# Mutating a minibinder against a Shewanella GIY-YIG nuclease family protein

Target, a GIY-YIG nuclease family protein from Shewanella: MITLKVLNFMSQNNANTAWYLYIIRCANSHLYTGITTDIARRLAEHQASGPKAAKYLKGKGPLTLVYQEQLTDRSEAAKREIVIKKYSRSQKLSLIEQYKLSRHSTSTNALVE

Starting binder, 66 residues: MSFSAEEIQILLDIRDDLRDATDDLQDFIDDNPDAGSAIRRIHYSILDIQLILINYLDENGIEDDE

Predicted complex (target, then binder):
């Protein structure tokens, strides 16, 4: 089940730490939005359900990464987090579907699922 | 301004608590679309406070990879 873990941007921006917004689907189909510098590490922390996992996500596994978006810094990621958290569930599902279709039409990302 | 490690942890714990509250409130609103505009205003207000705190951490050089 674990589908789990490019970098033109990173190569062009070596001096800056890239930030990401991501959306996780829980086993009960609730959607969690977070930000991080390293999606693979953060997903592993959430799935392990230890002290580094978000309290909201504890006990809600299996967790599936369903959306990601790169931003330039923490401030931009935090702003985007607020925007997305103000979306209705329907708007978030539409965003996820558009992301899924975009991966299909251009190339397969390293995302699981 | 310089914060002790303990003071930094307090601010990070508050950030985490705000996120937990907005996550739970998000679920409540999603499950109760007819709950009205007041609950949405509460949700948006807490989200705005979360953003203020994250920007405050950034301005004070408190790094957290999240």
């Amino acid at each position: 089940m674990i589908t789990l873990k490019v970098l033109n941007f990173m190569s062009q921006n070596n001096a800056n730490t890239a930030w990401y917004l991501y959306i996780i689907r829980c086993a009960n189909s609730h959607l969690y939005t977070g930000i991080t510098t390293d999606i693979a590490r953060r997903l592993a922390e959430h799935q392990a359900s230890g002290p580094k996992a978000a309290k909201y996500l504890k006990g809600k596994g299996p967790l599936t990464l369903v959306y990601q978006e790169q931003l330039t810094d923490r401030s931009e990621a935090a702003k985007r987090e607020i925007v997305i958290k103000k979306y209705s569930r329907s708007q978030k599902l539409s965003l996820i579907e558009q992301y899924k279709l975009s991966r299909h039409s251009t190339s397969t990302n390293a995302l699981v699922e | 301004m310089s914060f002790s490690a303990e003071e930094i942890q307090i601010l990070l714990d508050i950030r985490d608590d705000l996120r937990d509250a907005t996550d739970d409130l998000q679920d409540f609103i999603d499950d109760n679309p007819d709950a009205g505009s007041a609950i949405r205003r509460i949700h948006y207000s807490i989200l705005d406070i979360q953003l203020i705190l994250i920007n405050y951490l950034d301005e004070n050089g408190i790094e957290d990879d999240e």

The binder presents two helices and an acidic tail. Helix 1 lies against target Y32, Y56 and K85, helix 2 follows target A78, I82 and K86, and the tail reaches target W19, T37 and R41. All structures and changes in binding here are computed, not measured. Each variant is built on, and compared with, the best design so far, called the parent sequence.

## 1. Q26W and L47D

The variant with Q26W and L47D is predicted to bind far more weakly than the parent sequence. Binder Q26, in helix 1, hydrogen-bonds to target K92, while L47, in helix 2, rests on target I82, K85 and K86. The variant yields no reliable pose, so its contacts cannot be read.

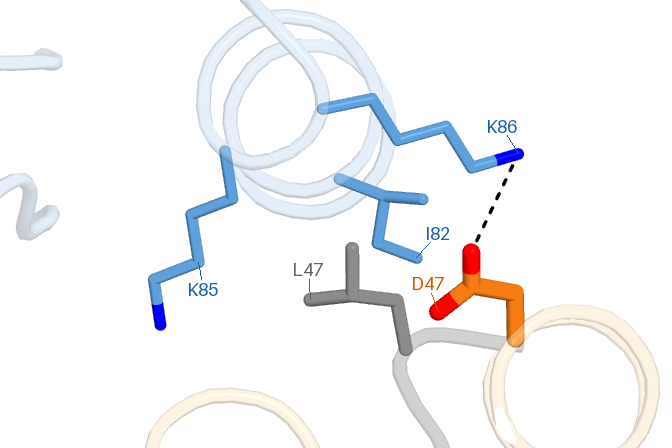
L47D near target I82, K85 and K86, with the old side chain gray, the new one orange and target residues blue. These views use one predicted model apiece and draw its polar contacts as dashes; the description keeps to bonds found in a majority of the models.

## 2. L57D and E66Q

The prediction for L57D with E66Q is much worse. Binder D57, in helix 2, gains a salt bridge to target R74, but the terminal residue loses its side-chain charge and its packing on target W19. The pose shifts, drawing binder L47 off target K85 and K86, which may outweigh the new bridge.

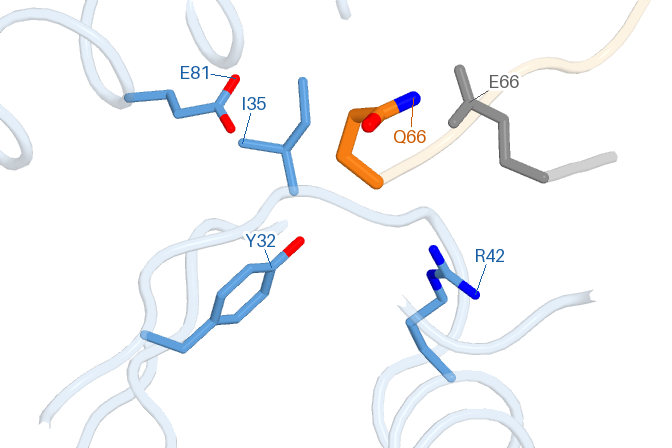
E66Q near target Y32, I35, R42 and E81, with the old binder laid onto the new pose.

## 3. D24N and E63I

D24N with E63I is probably a neutral change in the model. Binder N24 settles against target Y56, and I63, in the tail, against target W19. Binder D58 loses its salt bridge to target R74, so gains and losses may cancel.

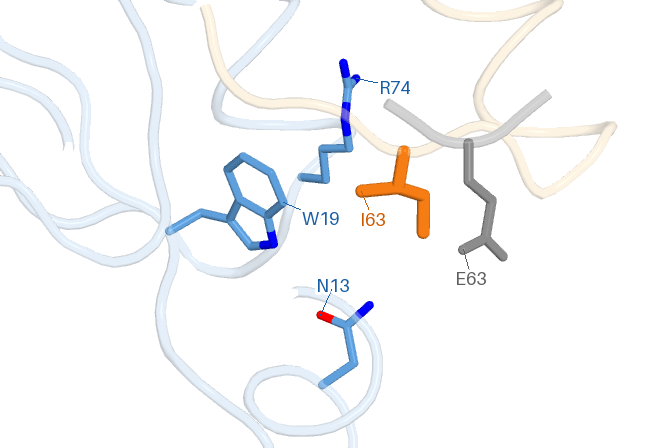
E63I near target N13, W19 and R74.

## 4. L47Y and I54E

L47Y and I54E are expected to weaken binding greatly. Binder Y47 keeps leucine's packing partners and adds a hydrogen bond to the backbone of target K85. E54 trades nonpolar contact with target A78 for a salt bridge to target R74, but lies near target E81, where repulsion may contribute to the loss.

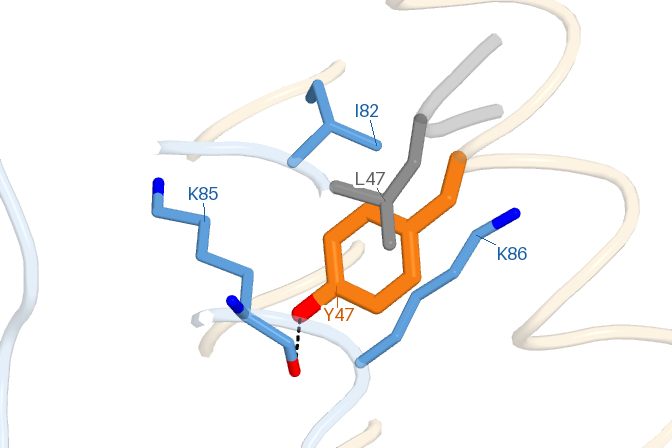
L47Y near target I82, K85 and K86.

## 5. I8K, R15Y, Q26N and I54H

Relative to the parent sequence, I8K, R15Y, Q26N and I54H make the predicted interaction stronger. Binder K8 makes no lasting contact, Y15 grazes target E81, and the shorter N26 retains the hydrogen bond to target K92. H54 spans target R74 and A78, and binder D27 gains a salt bridge to target K60. No single mutation can be credited, and all four enter the parent sequence.

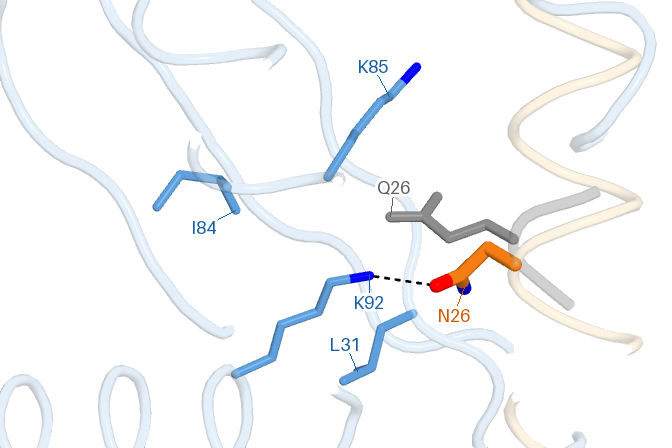
Q26N near target L31, I84, K85 and K92.

## 6. D23P and R40K

The binder with D23P and R40K is computed to be comparable to the parent sequence. In helix 1, proline preserves packing on target Y32 and Y56 but gives up the salt bridge to target K85, suggesting that this bridge is dispensable. Binder position 40 makes no steady contact in either form.

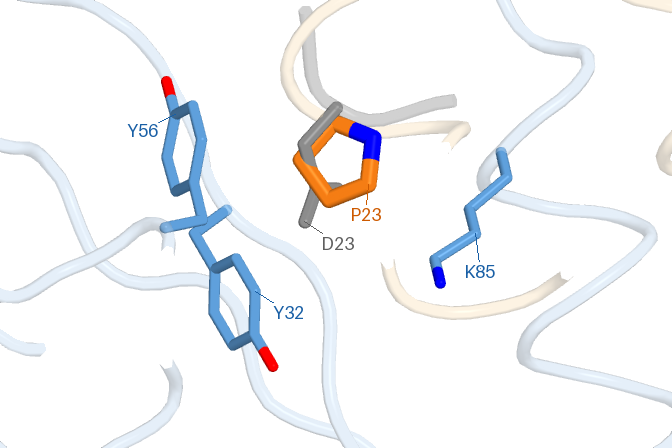
D23P near target Y32, Y56 and K85.

## 7. D27I and L47S

For D27I with L47S, the computed verdict is far worse. Binder I27 still touches target H30 and Y56, but cannot hydrogen-bond to them or pair with target K60. The small S47 reaches only target K86. A polar network and a nonpolar contact disappear together, and either could matter.

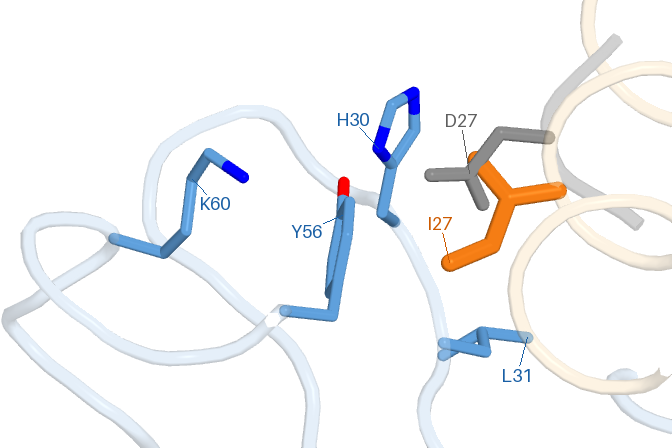
D27I near target H30, L31, Y56 and K60.

## 8. D20V and D23N

D20V with D23N probably gives a worse binder, according to the model. In helix 1, V20 packs against target K55 and Y56, while N23 keeps its aromatic neighbors but loses the bridge to target K85. Binder D27 also releases target K60. Both bridges are lost without penalty in variant 6, so they do not readily explain this result.

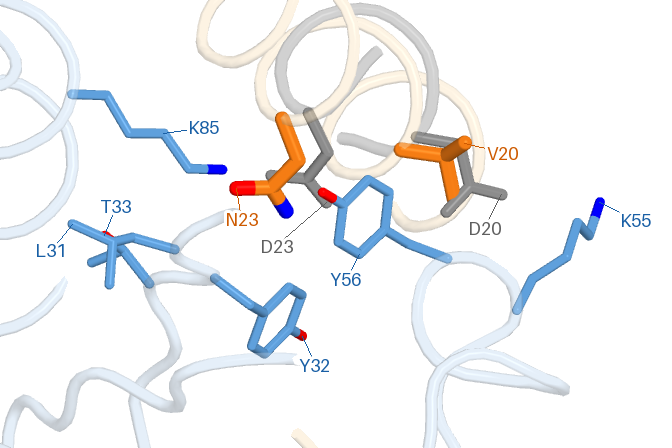
D23N and D20V near target Y32, K55, Y56 and K85.

## 9. D31L and L47F

The expectation is that D31L and L47F weaken binding. Binder position 31, in helix 1, loses its hydrogen bond to target H30, and links to target K60 and K92 also break. F47 touches the same residues as leucine, so the cost may lie in those polar losses or in the fit of the larger ring.

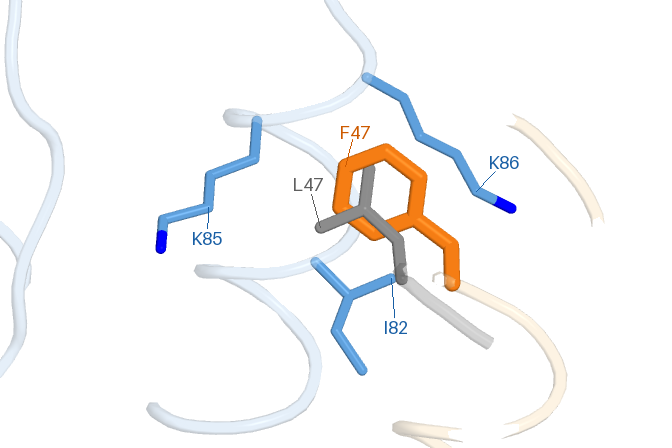
L47F near target I82, K85 and K86.

## 10. Y15R, Y44N, Q50S and H54V

Y15R, Y44N, Q50S and H54V make the modelled interaction neither stronger nor weaker. Binder R15 has no steady partner, and N44 still touches target K86 but loses the bond to its backbone. S50 and V54 only brush target I82 and A78, respectively. Binder D58 regains its bridge to target R74, perhaps offsetting the reduced packing along helix 2.

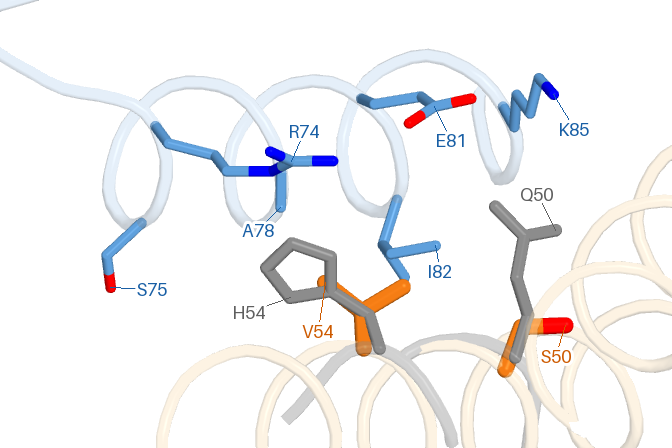
H54V and Q50S near target R74, A78, E81 and I82.

## 11. T22Y and R40Q

With T22Y and R40Q, the binder is predicted to be weaker than the parent sequence. Binder position 40 again makes no lasting contact. Y22 reaches from helix 1 to hydrogen-bond with target K92 and the backbone of target K85, while binder N26 and D23 lose their bonds to these lysines. The tyrosine may displace interactions more than add to them.

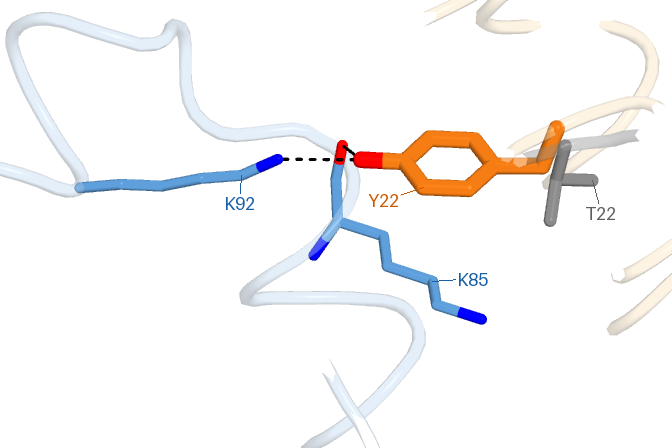
T22Y near target K85 and K92.

## 12. D20E and H54V

In a word, the prediction for D20E with H54V is neutral. The longer binder E20 forms a salt bridge with target K55, and V54 packs on target A78 and K79 instead of R74 and A78. Together with variant 10, this suggests that histidine is not essential at binder position 54.

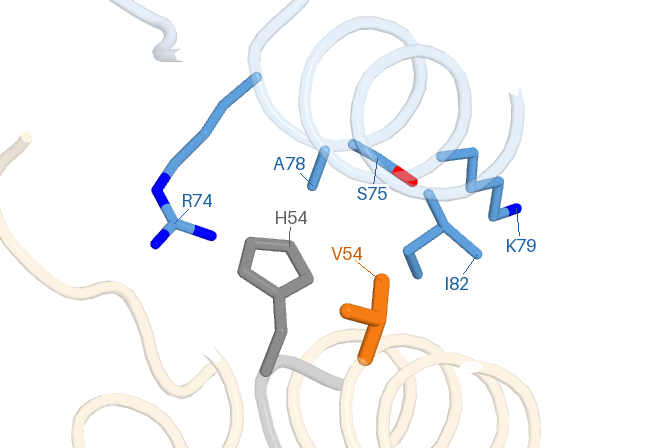
H54V near target R74, S75, A78, K79 and I82.

## 13. D24Y and L47E

D24Y with L47E is likely a much worse binder by computation. Binder Y24 adds packing on target Y56, but E47 loses target I82 and K85 and forms no salt bridge despite the nearby lysines. Their hydrocarbon stems, together with target I82, appear to offer a surface better suited to leucine.

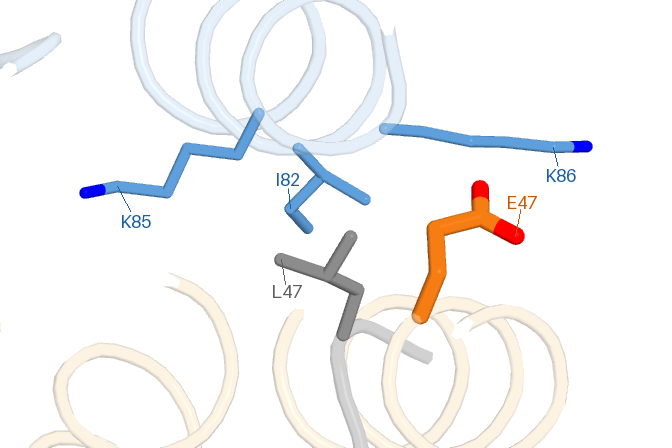
L47E near target I82, K85 and K86.

## 14. Y44N and D64A

Y44N and D64A are expected to strengthen binding. Both reduce direct contact: binder N44 scarcely reaches target K86, and A64, in the tail, gives up a salt bridge to target R74. Elsewhere, binder D30 pairs with target R89 and H54 hydrogen-bonds to target S75, so the gain may be indirect. Both mutations join the parent sequence.

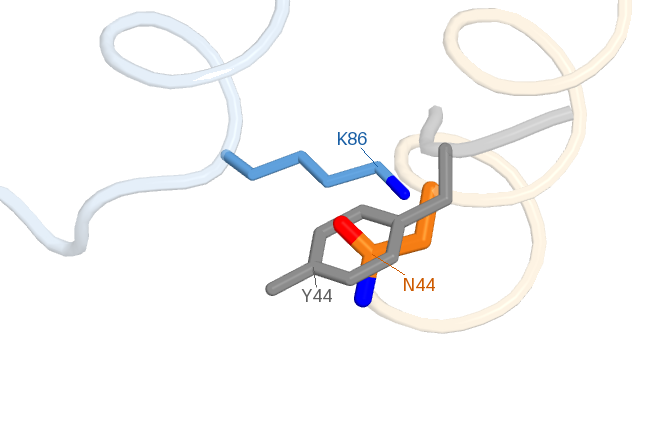
Y44N near target K86.

## 15. D27R and L47R

Against the new parent sequence, D27R and L47R make the predicted interaction far weaker. No dependable pose emerges. Binder D27 normally pairs with target K60, and L47 lies against target K85 and K86, so placing arginines beside these lysines plausibly causes repulsion.

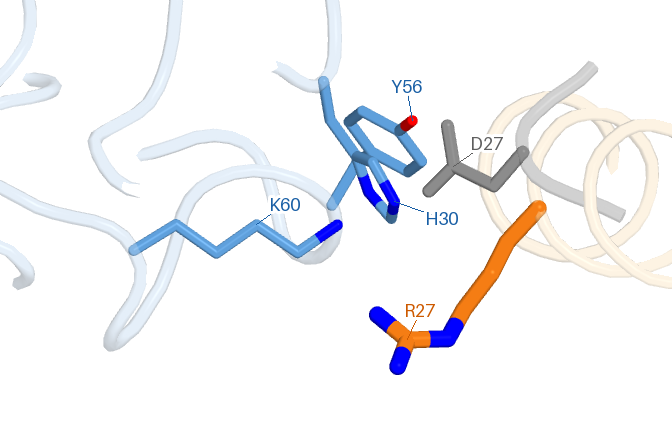
D27R near target H30, Y56 and K60.

## 16. Q50R, H54I, A64D and E66D

The variant with Q50R, H54I, A64D and E66D is a much weaker predicted binder. Binder R50 pairs with target E81 but approaches the positive target K85, and I54 loses the hydrogen bond to target S75. In the tail, D64 only grazes target R74, while the shorter D66 keeps its bridge to target R41 but not R42. Their separate effects remain unresolved.

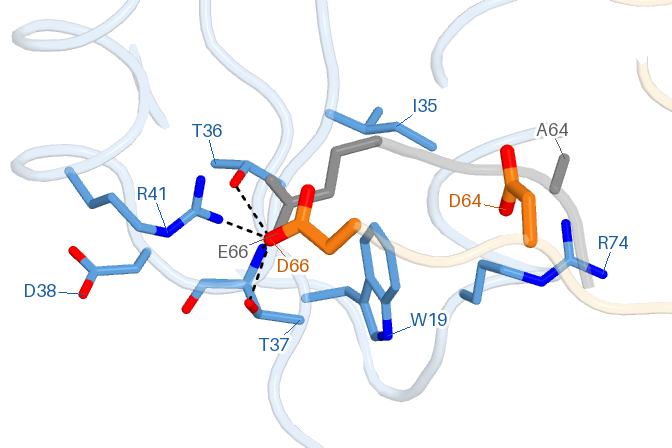
E66D and A64D near target W19, T37, R41 and R74, with the old binder laid onto the new pose.

## 17. D23Y, D27F, H43G and A64W

The modelled result of D23Y, D27F, H43G and A64W is far worse. Binder Y23 hydrogen-bonds to target Y32 and E81, and W64 packs on target I35, R74 and A78. However, F27 loses aspartate's polar bonds to target H30, Y56 and K60, and G43 loses a faint contact with target K85. Glycine may also destabilize helix 2, and the added aromatic contacts apparently do not compensate.

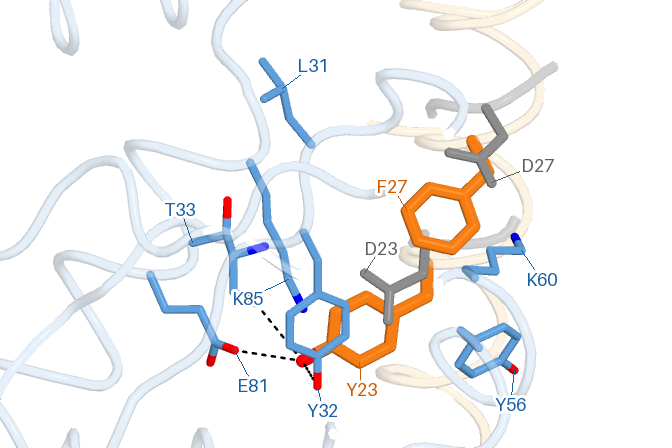
D23Y and D27F near target Y32, Y56, K60, E81 and K85.

## What the target wants from a binder

Variant 14 is the best overall, carrying I8K, R15Y, Q26N, Y44N, I54H and D64A. It has a confidently modelled interface and is predicted to bind far better than the starting design.

Final binder: MSFSAEEKQILLDIYDDLRDATDDLNDFIDDNPDAGSAIRRIHNSILDIQLILHNYLDENGIEADE

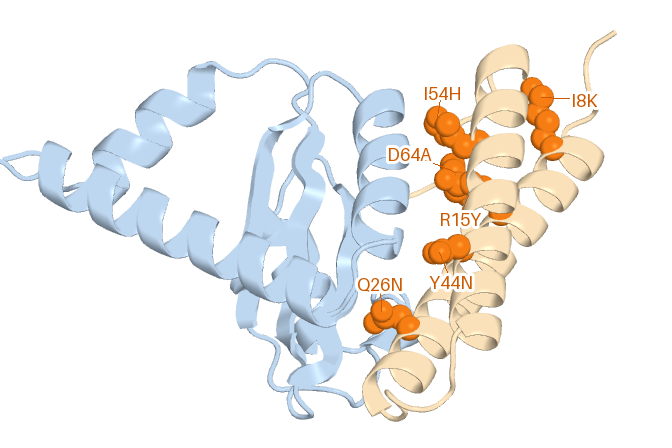
The final complex, with the target pale blue, the binder pale orange and side chains that differ from the start as orange spheres.

The predictions favor leucine at binder position 47, against target I82, K85 and K86, and aspartate at 27, among target H30, Y56 and K60. Every variant replacing either fares worse, although each also carries another mutation.

Around these positions, the favored design meets a basic surface with acids: binder D30 pairs with target R89, D48 with target K86, D58 with target R74, and E66 with target R41 and R42. Binder N26 and D31 hydrogen-bond to target K92 and H30, respectively. Binder position 23 packs on target Y32 and Y56 as aspartate or proline, and 54 covers target A78 as histidine or valine.

The predictions argue against charged, small or aromatic residues at binder position 47, nonpolar or positive residues at 27, and bulky additions that displace existing polar bonds. An extra contact alone is no guarantee of stronger predicted binding.